# Side-chain swaps in a nanobody designed against a YcfA-like protein

The target was a YcfA-like protein: MSKILPLPAKKVVKALENIGFEQIRQKGSHLFLRHPDGRTTIVPMHPTEKIGSGMINKIIKDAKITRNEWIELINRLILF

The starting nanobody was: EVQLVESGGGVVQPGRSLRLSCAASGFTFSDYSLHWVRQAPGKGLEWIGNIWSGGYANYNPSLKSLVTISRDDSTNTLYLQMNSLRAEDTAIYYCARLNGFGWEVEPGPGDYWGKGTLVTVSS

A model of the two together, with the target as the first chain:
């Protein structure tokens, strides 16, 4: 499997919204998101930095999807 | 090789229910999200919804009250339950593993599609 690539925070948030997470609040640089079924995650929102693969792996685990599911979710998002 | 085979289509009367099945092989079924997409005669592809490996489903908002997607990882089978069928639900229904996500479905590299099963809603 290819490694998880760093992504801009806006793309990570968009991917989470596409699977049903809602933005709840931001405290400092950290955006809290919650799915109606109770899943939660935090996205660091730094406008000029990409989110690294380690943090993306944590977000994937919080979202309870597989790495393969994440890769397929984001492939069309990263084409732009 | 990845294979997706839909079944359960046919002619049904308006107001009835129908369950479609999709048998999957050639990949680790429990590791991937799977999608239902339909195409009415002379129309473009319409995304119905998907279901993630953990059993959570997302639906096209216009169809959410009419459909339920489920999966059985022990039999590698995806299901689409459709209720209160209308003439406008007449379409070819496809099972797919898609490389990408969104309500606007455009076939592309890395997508796997079944051949589809026809559902005709007619009195």
């Amino acid at each position: 499997m290819s490694k998880i690539l760093p992504l801009p925070a806006k793309k990570v948030v968009k991917a989470l919204e596409n699977i049903g997470f809602e933005q709840i609040r931001q405290k400092g640089s950290h955006l809290f998101l919650r799915h109606p079924d109770g899943r939660t995650t935090i996205v660091p929102m730094h406008p000029t930095e990409k989110i690294g693969s380690g943090m993306i792996n944590k977000i994937i685990k919080d979202a309870k999807i597989t790495r393969n599911e994440w890769i397929e979710l984001i492939n069309r998002l990263i084409l732009f | 090789e990845v294979q997706l085979v839909e079944s359960g289509g046919g002619v049904v009367q308006p107001g009835r229910s129908l369950r479609l099945s999709c048998a999957a092989s050639g990949f680790t079924f429990s590791d991937y999200s799977l999608h239902w997409v339909r195409q009415a005669p002379g129309k473009g592809l319409e995304w119905i919804g998907n279901i993630w490996s953990g059993g959570y489903a997302n639906y096209n908002p216009s169809l959410k009250s009419l459909v339920t997607i489920s999966r059985d990882d022990s039999t590698n089978t995806l299901y689409l339950q459709m209720n209160s069928l209308r003439a406008e639900d007449t379409a070819i229904y496809y099972c797919a593993r898609l490389n990408g996500f969104g309500w606007e479905v455009e076939p592309g590299p890395g997508d796997y599609w079944g051949k589809g099963t026809l559902v005709t809603v007619s009195s």

The site was a mostly helical surface of the target, where acidic Glu69 and Glu72 and basic Arg76 lay among polar Asn18, Asn68 and Asn75 and hydrophobic Ile19, Leu73, Leu79 and Phe80. All three nanobody binding loops, CDR1 to CDR3, reached it. Residues are numbered sequentially along each chain, without an antibody numbering scheme.

Every structure was predicted, and every effect reflects a computed assessment of the interface, with nothing measured. Each variant was compared with the parent sequence, meaning the best design up to that point.

1. The variant p.Ser53Lys + p.Arg97Gln + p.Asn99Phe + p.Pro107Leu was predicted to be deleterious. In the parent sequence, Ser53 hydrogen-bonded to target Glu69, Arg97 formed a salt bridge with target Glu72, and Asn99 bonded to target Asn75 and Arg76. The variant could not be placed reliably, perhaps because three polar anchors changed together.

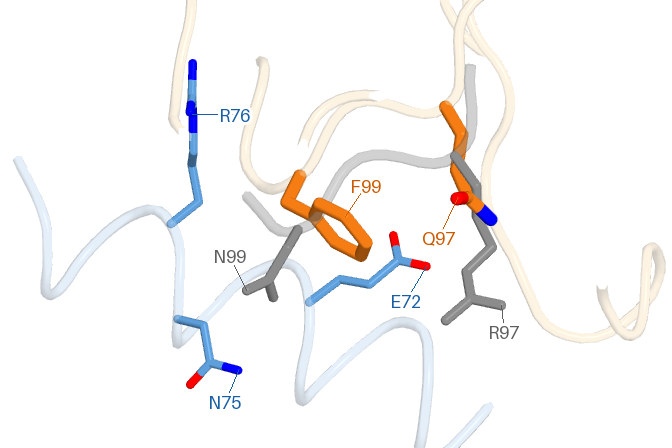
Swaps p.Asn99Phe + p.Arg97Gln near target Glu72, Asn75 and Arg76, with old side chains gray, new ones orange and target residues blue. Only one of the repeated predictions is pictured each time, with dashes for its possible hydrogen bonds; only those that persist from model to model count as bonds in the text.

2. With p.Asn99Leu + p.Gly100Phe, the predicted effect was neutral. In CDR3, Leu99 gave up the hydrogen bonds to target Asn75 and Arg76, while Phe100 settled against target Asn75 and Leu79, and the nanobody shifted. New packing may have offset the lost bonds.

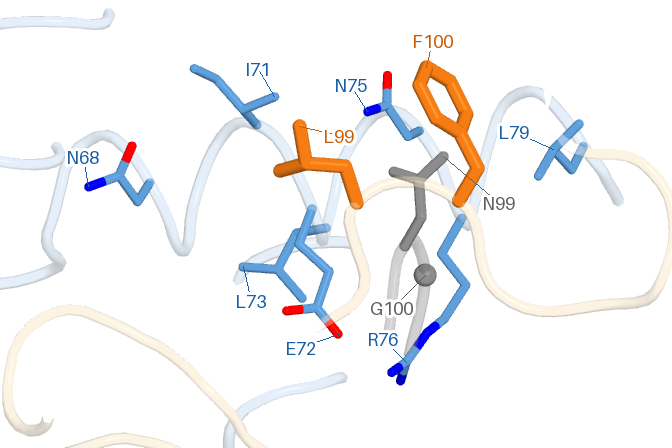
Swaps p.Asn99Leu + p.Gly100Phe beside target Glu72, Asn75, Arg76 and Leu79.

3. Predicted affinity fell with p.Trp52Lys. This CDR2 tryptophan had rested on target Ile19, Ile65, Glu69 and Leu73, and no dependable pose emerged without it. A slim, charged lysine probably could not cover that largely hydrophobic patch.

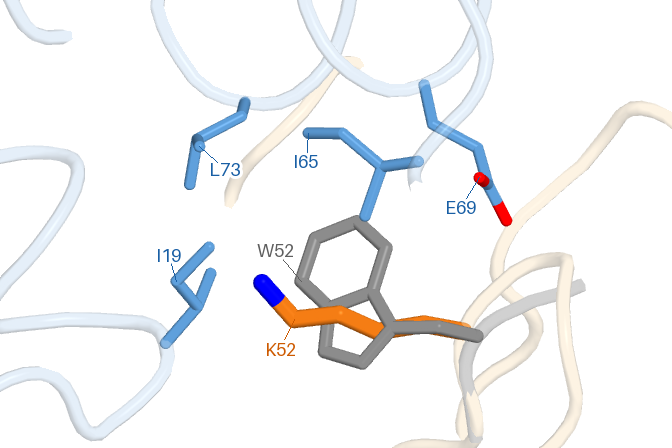
The p.Trp52Lys variant laid onto the earlier pose, with target Ile19, Ile65, Glu69 and Leu73.

4. The swap p.Glu106Arg ranked better and entered the parent sequence. In CDR3, Glu106 had made a backbone hydrogen bond to target Arg76, which Arg106 only grazed. Elsewhere, nanobody Ser33 and His35 gained hydrogen bonds to target Glu72 and Trp52 packed against it, although some other packing was lost. Local charge did not explain the gain, which may have come from this rearrangement.

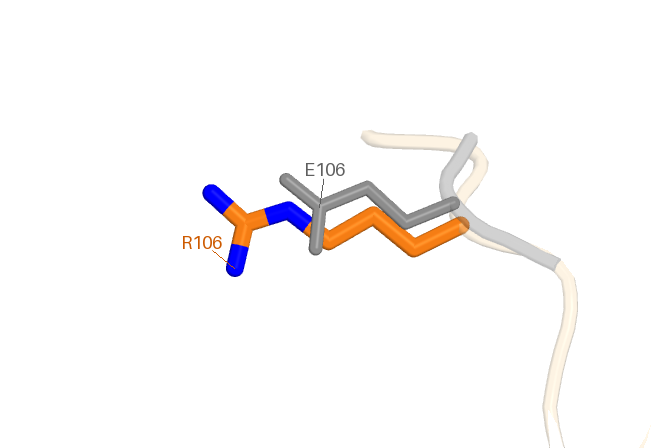
The p.Glu106Arg swap, with the old binder laid onto the new pose and no target residue near enough to draw.

5. Predicted affinity fell sharply with p.Asn99His. Nanobody Asn99 had hydrogen-bonded to target Asn75, and the variant had no trustworthy placement. Histidine can also form hydrogen bonds, so the size or geometry of its ring was the likelier problem.

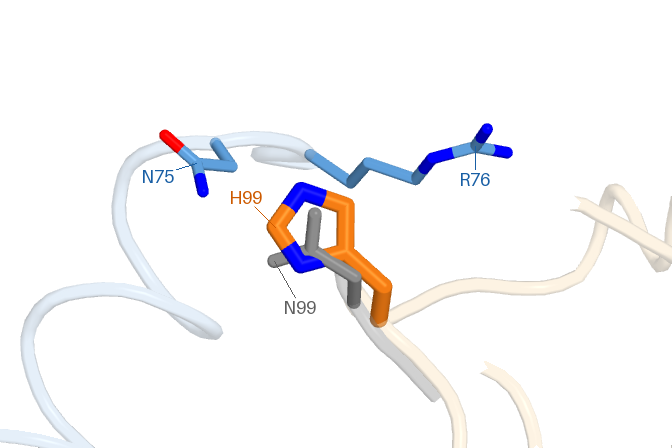
The p.Asn99His swap near target Asn75 and Arg76.

6. The swap p.Trp52Tyr was predicted to be strongly deleterious. The tryptophan had spanned target Ile19, Glu69, Glu72 and Leu73, and with tyrosine the pose became uncertain. Taken with the lysine result, this suggested that the patch needed the broad double ring of tryptophan.

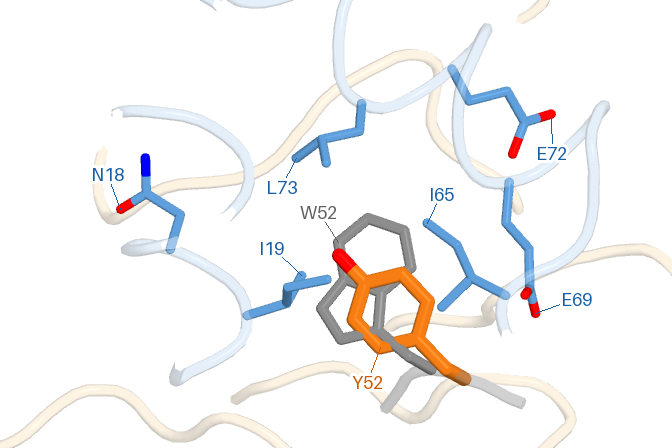
The p.Trp52Tyr swap among target Ile19, Glu69, Glu72 and Leu73.

7. With p.Asn58Gln + p.Leu98Phe, predicted affinity rose sharply, and both swaps were kept. The longer Gln58 in CDR2 retained a hydrogen bond to the backbone of target Asn18 and added packing on target Ile19. In CDR3, Phe98 only brushed target Glu72, as leucine had, but Phe101 gained packing there and Arg106 met target Arg76. A few other contacts disappeared. Closer packing may have helped, though neither swap could be credited alone.

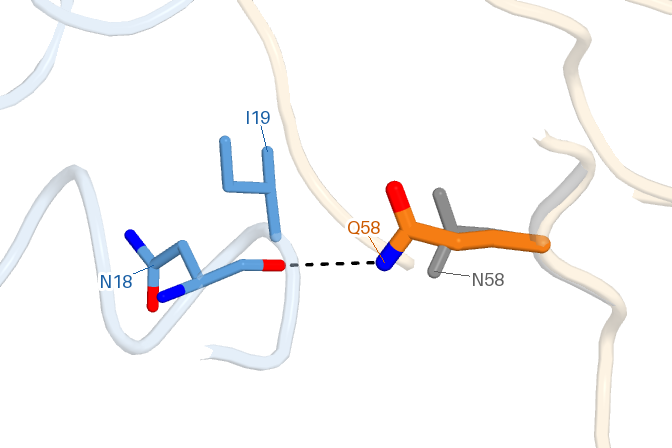
The p.Asn58Gln swap by target Asn18 and Ile19, with the old binder laid onto the new pose.

8. The variant p.Gly100Tyr ranked worse. Where glycine had made little contact, tyrosine lay against target Asn75, Leu79 and Phe80. However, nanobody Asn99 lost its hydrogen bond to target Asn75, and Arg106 left target Arg76. The ring apparently cost its neighbours more than it contributed.

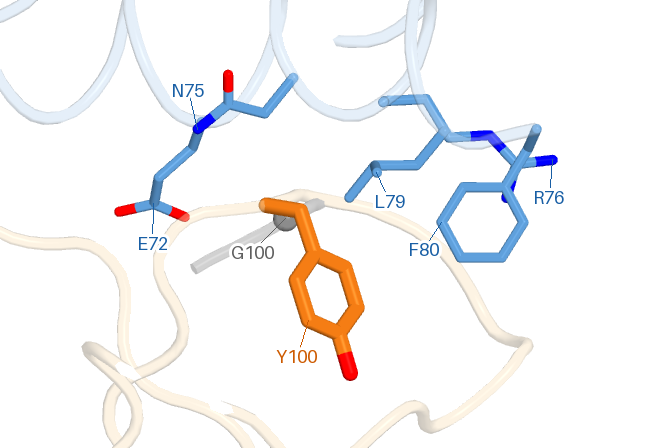
The p.Gly100Tyr swap with target Asn75, Arg76, Leu79 and Phe80.

9. A large fall in predicted affinity followed p.Ser53Tyr + p.Tyr56Asn. In CDR2, Ser53 had held target Glu69 through both backbone and side chain, whereas Tyr56 had only skimmed target Asp37 and Arg39. No reliable pose remained. Crowding at position 53 was a plausible cause, but was not tested separately.

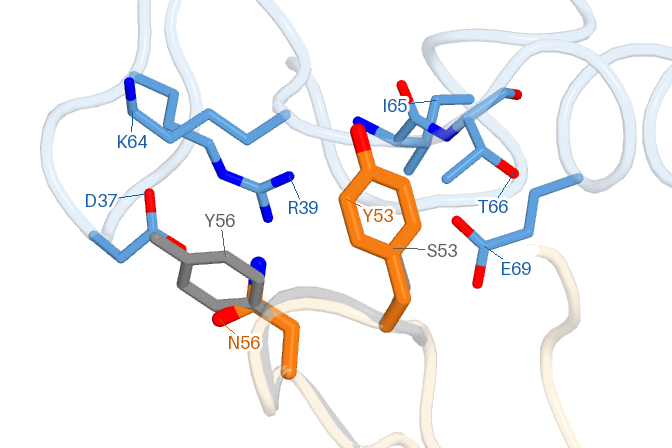
The p.Ser53Tyr + p.Tyr56Asn variant laid onto the earlier pose, with target Asp37, Arg39 and Glu69.

10. The swap p.Asn99Gln was predicted to be deleterious. Asparagine had bonded to target Asn75 through backbone and side chain, while glutamine made no lasting contact. Nanobody Arg106 also lost its packing on target Arg76. One extra methylene probably put the same amide out of register.

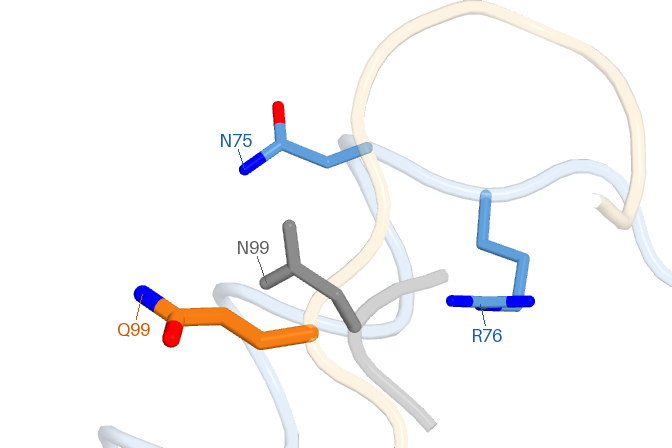
The p.Asn99Gln swap beside target Asn75 and Arg76.

11. The variant p.Phe98Leu + p.Asn99Leu + p.Trp103Pro + p.Glu104Asp ranked far worse. Nanobody Leu99 touched target Asn75 without the former hydrogen bonds, and Pro103 lost a light contact with target Asn18. The unchanged Phe101 also lost its backbone bond and packing with target Glu72, suggesting a wider disturbance of CDR3.

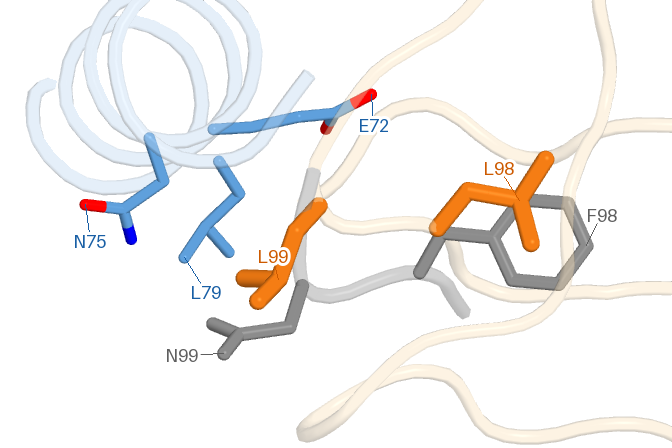
Swaps p.Asn99Leu + p.Phe98Leu near target Glu72, Asn75 and Leu79.

12. The combination p.Gly54Asn + p.Asn99Ser + p.Gly100His + p.Glu104Asp was predicted to be beneficial and became the parent sequence. In CDR2, Asn54 turned a glancing contact with target Lys64 into packing and a hydrogen bond to its backbone. In CDR3, Ser99 kept the backbone bond to target Asn75, His100 covered target Asn75, Leu79 and Phe80, and Asp104 formed a salt bridge with target Arg76 that glutamate had not. The small serine may have made room for a neighbouring ring, but the four contributions could not be separated.

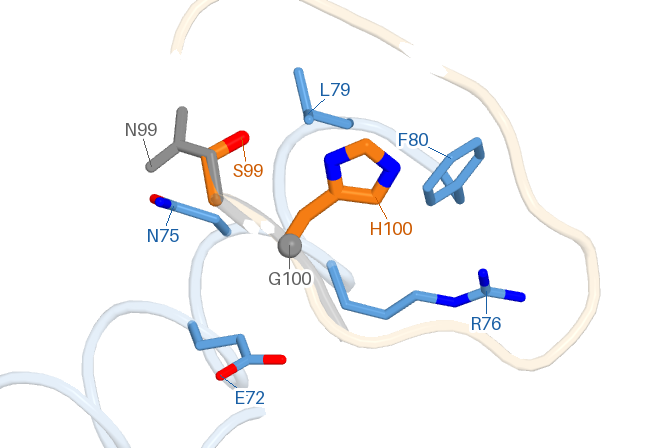
Swaps p.Gly100His + p.Asn99Ser with target Asn75, Arg76, Leu79 and Phe80.

13. Predicted affinity fell steeply with p.Ser33Thr + p.Phe98Leu + p.Trp103Pro + p.Pro107Arg. In CDR1, Thr33 added a hydrogen bond to target Glu69, but in CDR3, Pro103 lost the packing on target Asn18, and position 107 still made no steady contact. Target Glu72 exchanged nanobody His35 and Trp52 for Tyr32 and Arg97, partners it had in the starting design. The extra bond seemingly could not compensate.

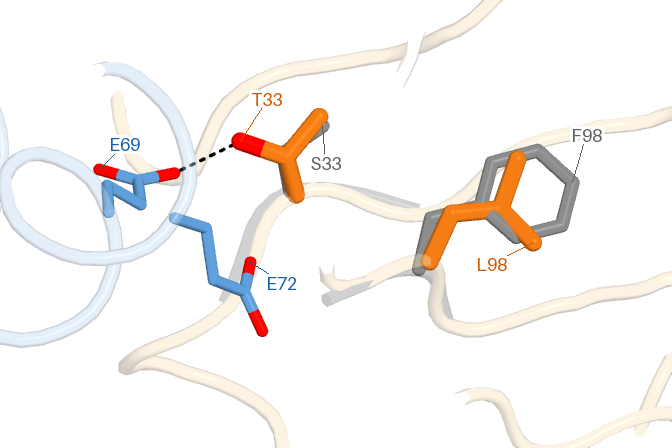
Swaps p.Ser33Thr + p.Phe98Leu near target Glu69 and Glu72.

14. The pair p.Tyr32Lys + p.Phe98Arg ranked much worse. In CDR1, Tyr32 had both bonded to and packed against target Asn68, while Phe98 in CDR3 sat at the edge of target Glu72. The variant had no convincing pose, so positive charges near the acidic helix were apparently no substitute for the two rings.

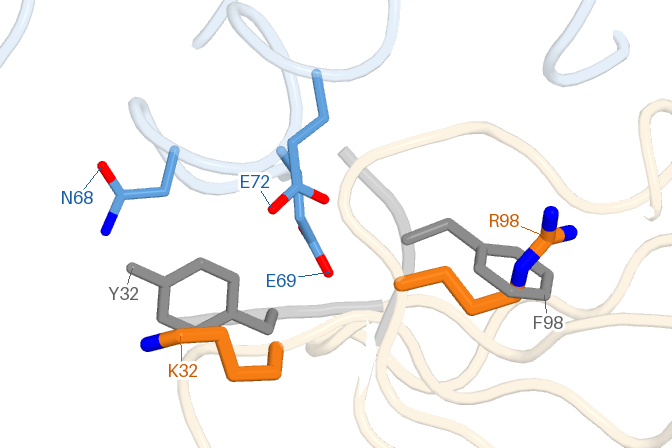
Swaps p.Tyr32Lys + p.Phe98Arg beside target Asn68, Glu69 and Glu72.

15. The variant p.Ser33Lys + p.Arg106Leu was predicted to be highly deleterious. Nanobody Lys33 kept the backbone bond to target Glu69 and gained a salt bridge with target Glu72, while Leu106 lost contact with target Phe80. The nanobody shifted, taking Trp52 off target Glu72 and His100 off target Leu79. That displacement may have outweighed the new charge pair.

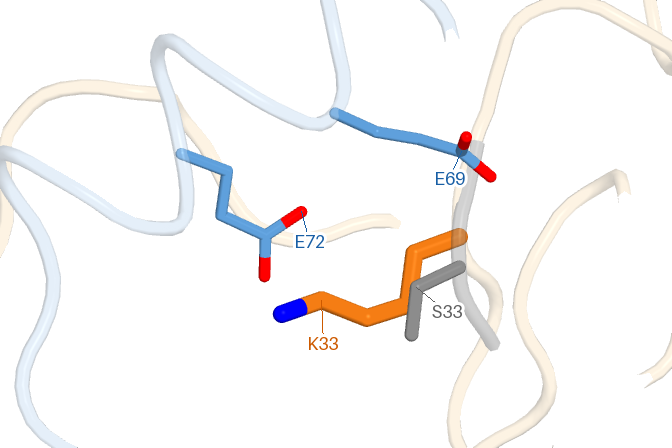
The p.Ser33Lys swap with target Glu69 and Glu72.

16. With p.Ser53Tyr + p.Asn54Tyr + p.Ser99Lys + p.Asp104Gln, predicted affinity fell greatly. The original residues had made polar links to target Glu69, Lys64, Asn75 and Arg76, respectively. No credible pose was found, possibly because four compact contact residues all became larger.

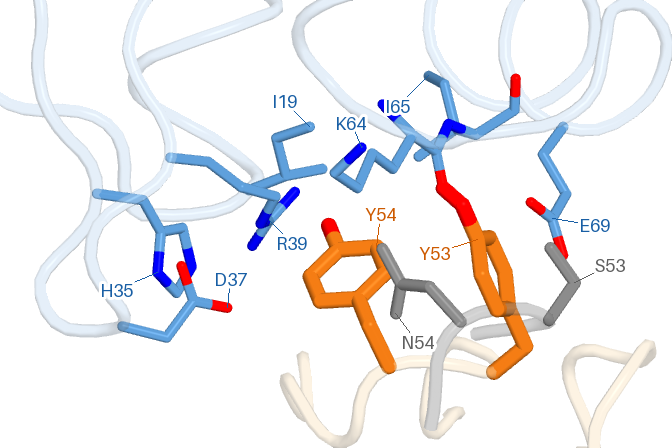
Swaps p.Ser53Tyr + p.Asn54Tyr near target Lys64, Ile65 and Glu69.

17. The pair p.Ser33Thr + p.Trp103Glu ranked far worse. Nanobody Thr33 again added a bond to target Glu69, and Glu103 lost the contact with target Asn18. Nanobody His35 released target Glu72, and Trp52 lost packing on target Glu72 and Leu73. This resembled variant 13, but both variants introduced Thr33 and removed Trp103, so either change could have been responsible.

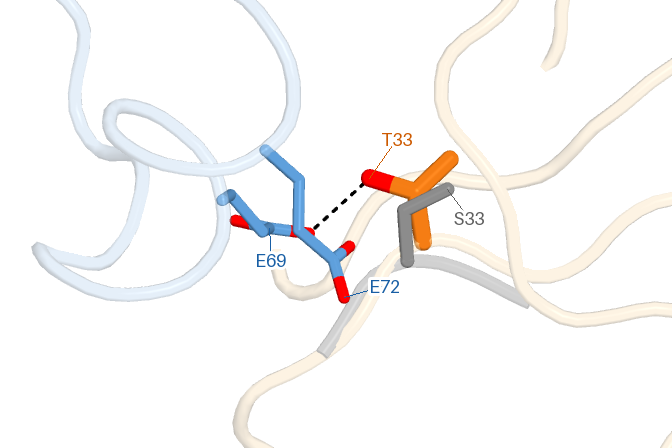
The p.Ser33Thr swap beside target Glu69 and Glu72.

18. The combination p.Ser53Thr + p.Tyr56Asp + p.Ser99Arg + p.Arg106Lys was predicted to be strongly deleterious. Nanobody Thr53 and Arg99 preserved the bonds to target Glu69 and Asn75. At position 56, aspartate traded packing on target His35 for a salt bridge with target Arg39, but also approached the like charge of target Asp37. Nanobody Lys106 and Trp103 lost their packing on target Phe80 and Asn18, respectively. Repulsion and lost packing may both have contributed.

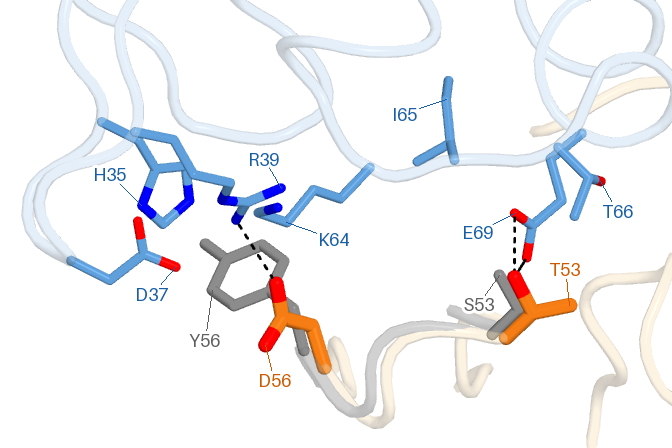
Swaps p.Ser53Thr + p.Tyr56Asp with target His35, Asp37, Arg39 and Glu69.

The best design overall was variant 12, which ranked far better than the start and had a confidently predicted interface. It carried p.Gly54Asn + p.Asn58Gln + p.Leu98Phe + p.Asn99Ser + p.Gly100His + p.Glu104Asp + p.Glu106Arg.

Its sequence was: EVQLVESGGGVVQPGRSLRLSCAASGFTFSDYSLHWVRQAPGKGLEWIGNIWSNGYAQYNPSLKSLVTISRDDSTNTLYLQMNSLRAEDTAIYYCARFSHFGWDVRPGPGDYWGKGTLVTVSS

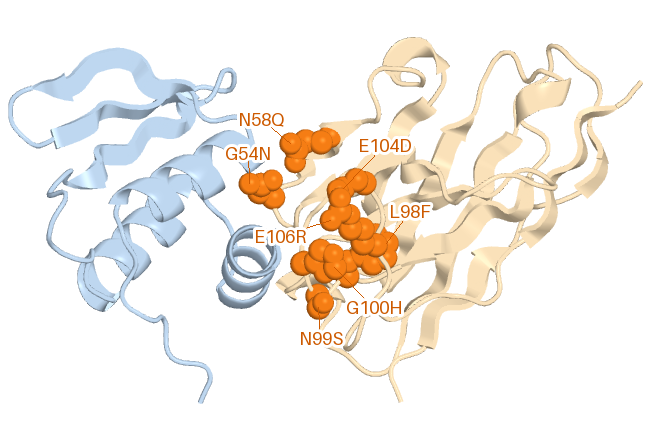
The whole final complex, with the target pale blue, the binder pale orange and side chains that differ from the start as orange spheres.

For this target, the predictions favored aromatic packing surrounded by short polar side chains. Nanobody Trp52 covered the patch around target Ile19 and Leu73, with Phe101 also reaching that leucine. Serines at binder positions 33 and 53 held target Glu69, binder His35 bonded to target Glu72, and Tyr32 met target Asn68. Amides at binder positions 54 and 58 reached the target backbone.

In CDR3, the favored combination had Phe98, a small polar residue at 99 facing target Asn75, histidine at 100 over target Leu79 and Phe80, tryptophan at 103 on target Asn18, aspartate at 104 opposite target Arg76, and arginine at 106. Most of these preferences rested on grouped swaps, and only Arg106 was isolated as a gain.

The predictions argued against replacing binder Trp52, enlarging position 99, or adding tyrosine at 100 on its own. With less certainty, they also disfavored bulkier residues at 33 and 53 and the removal of Trp103. A new hydrogen bond or salt bridge often failed to raise predicted affinity when established packing was lost alongside it.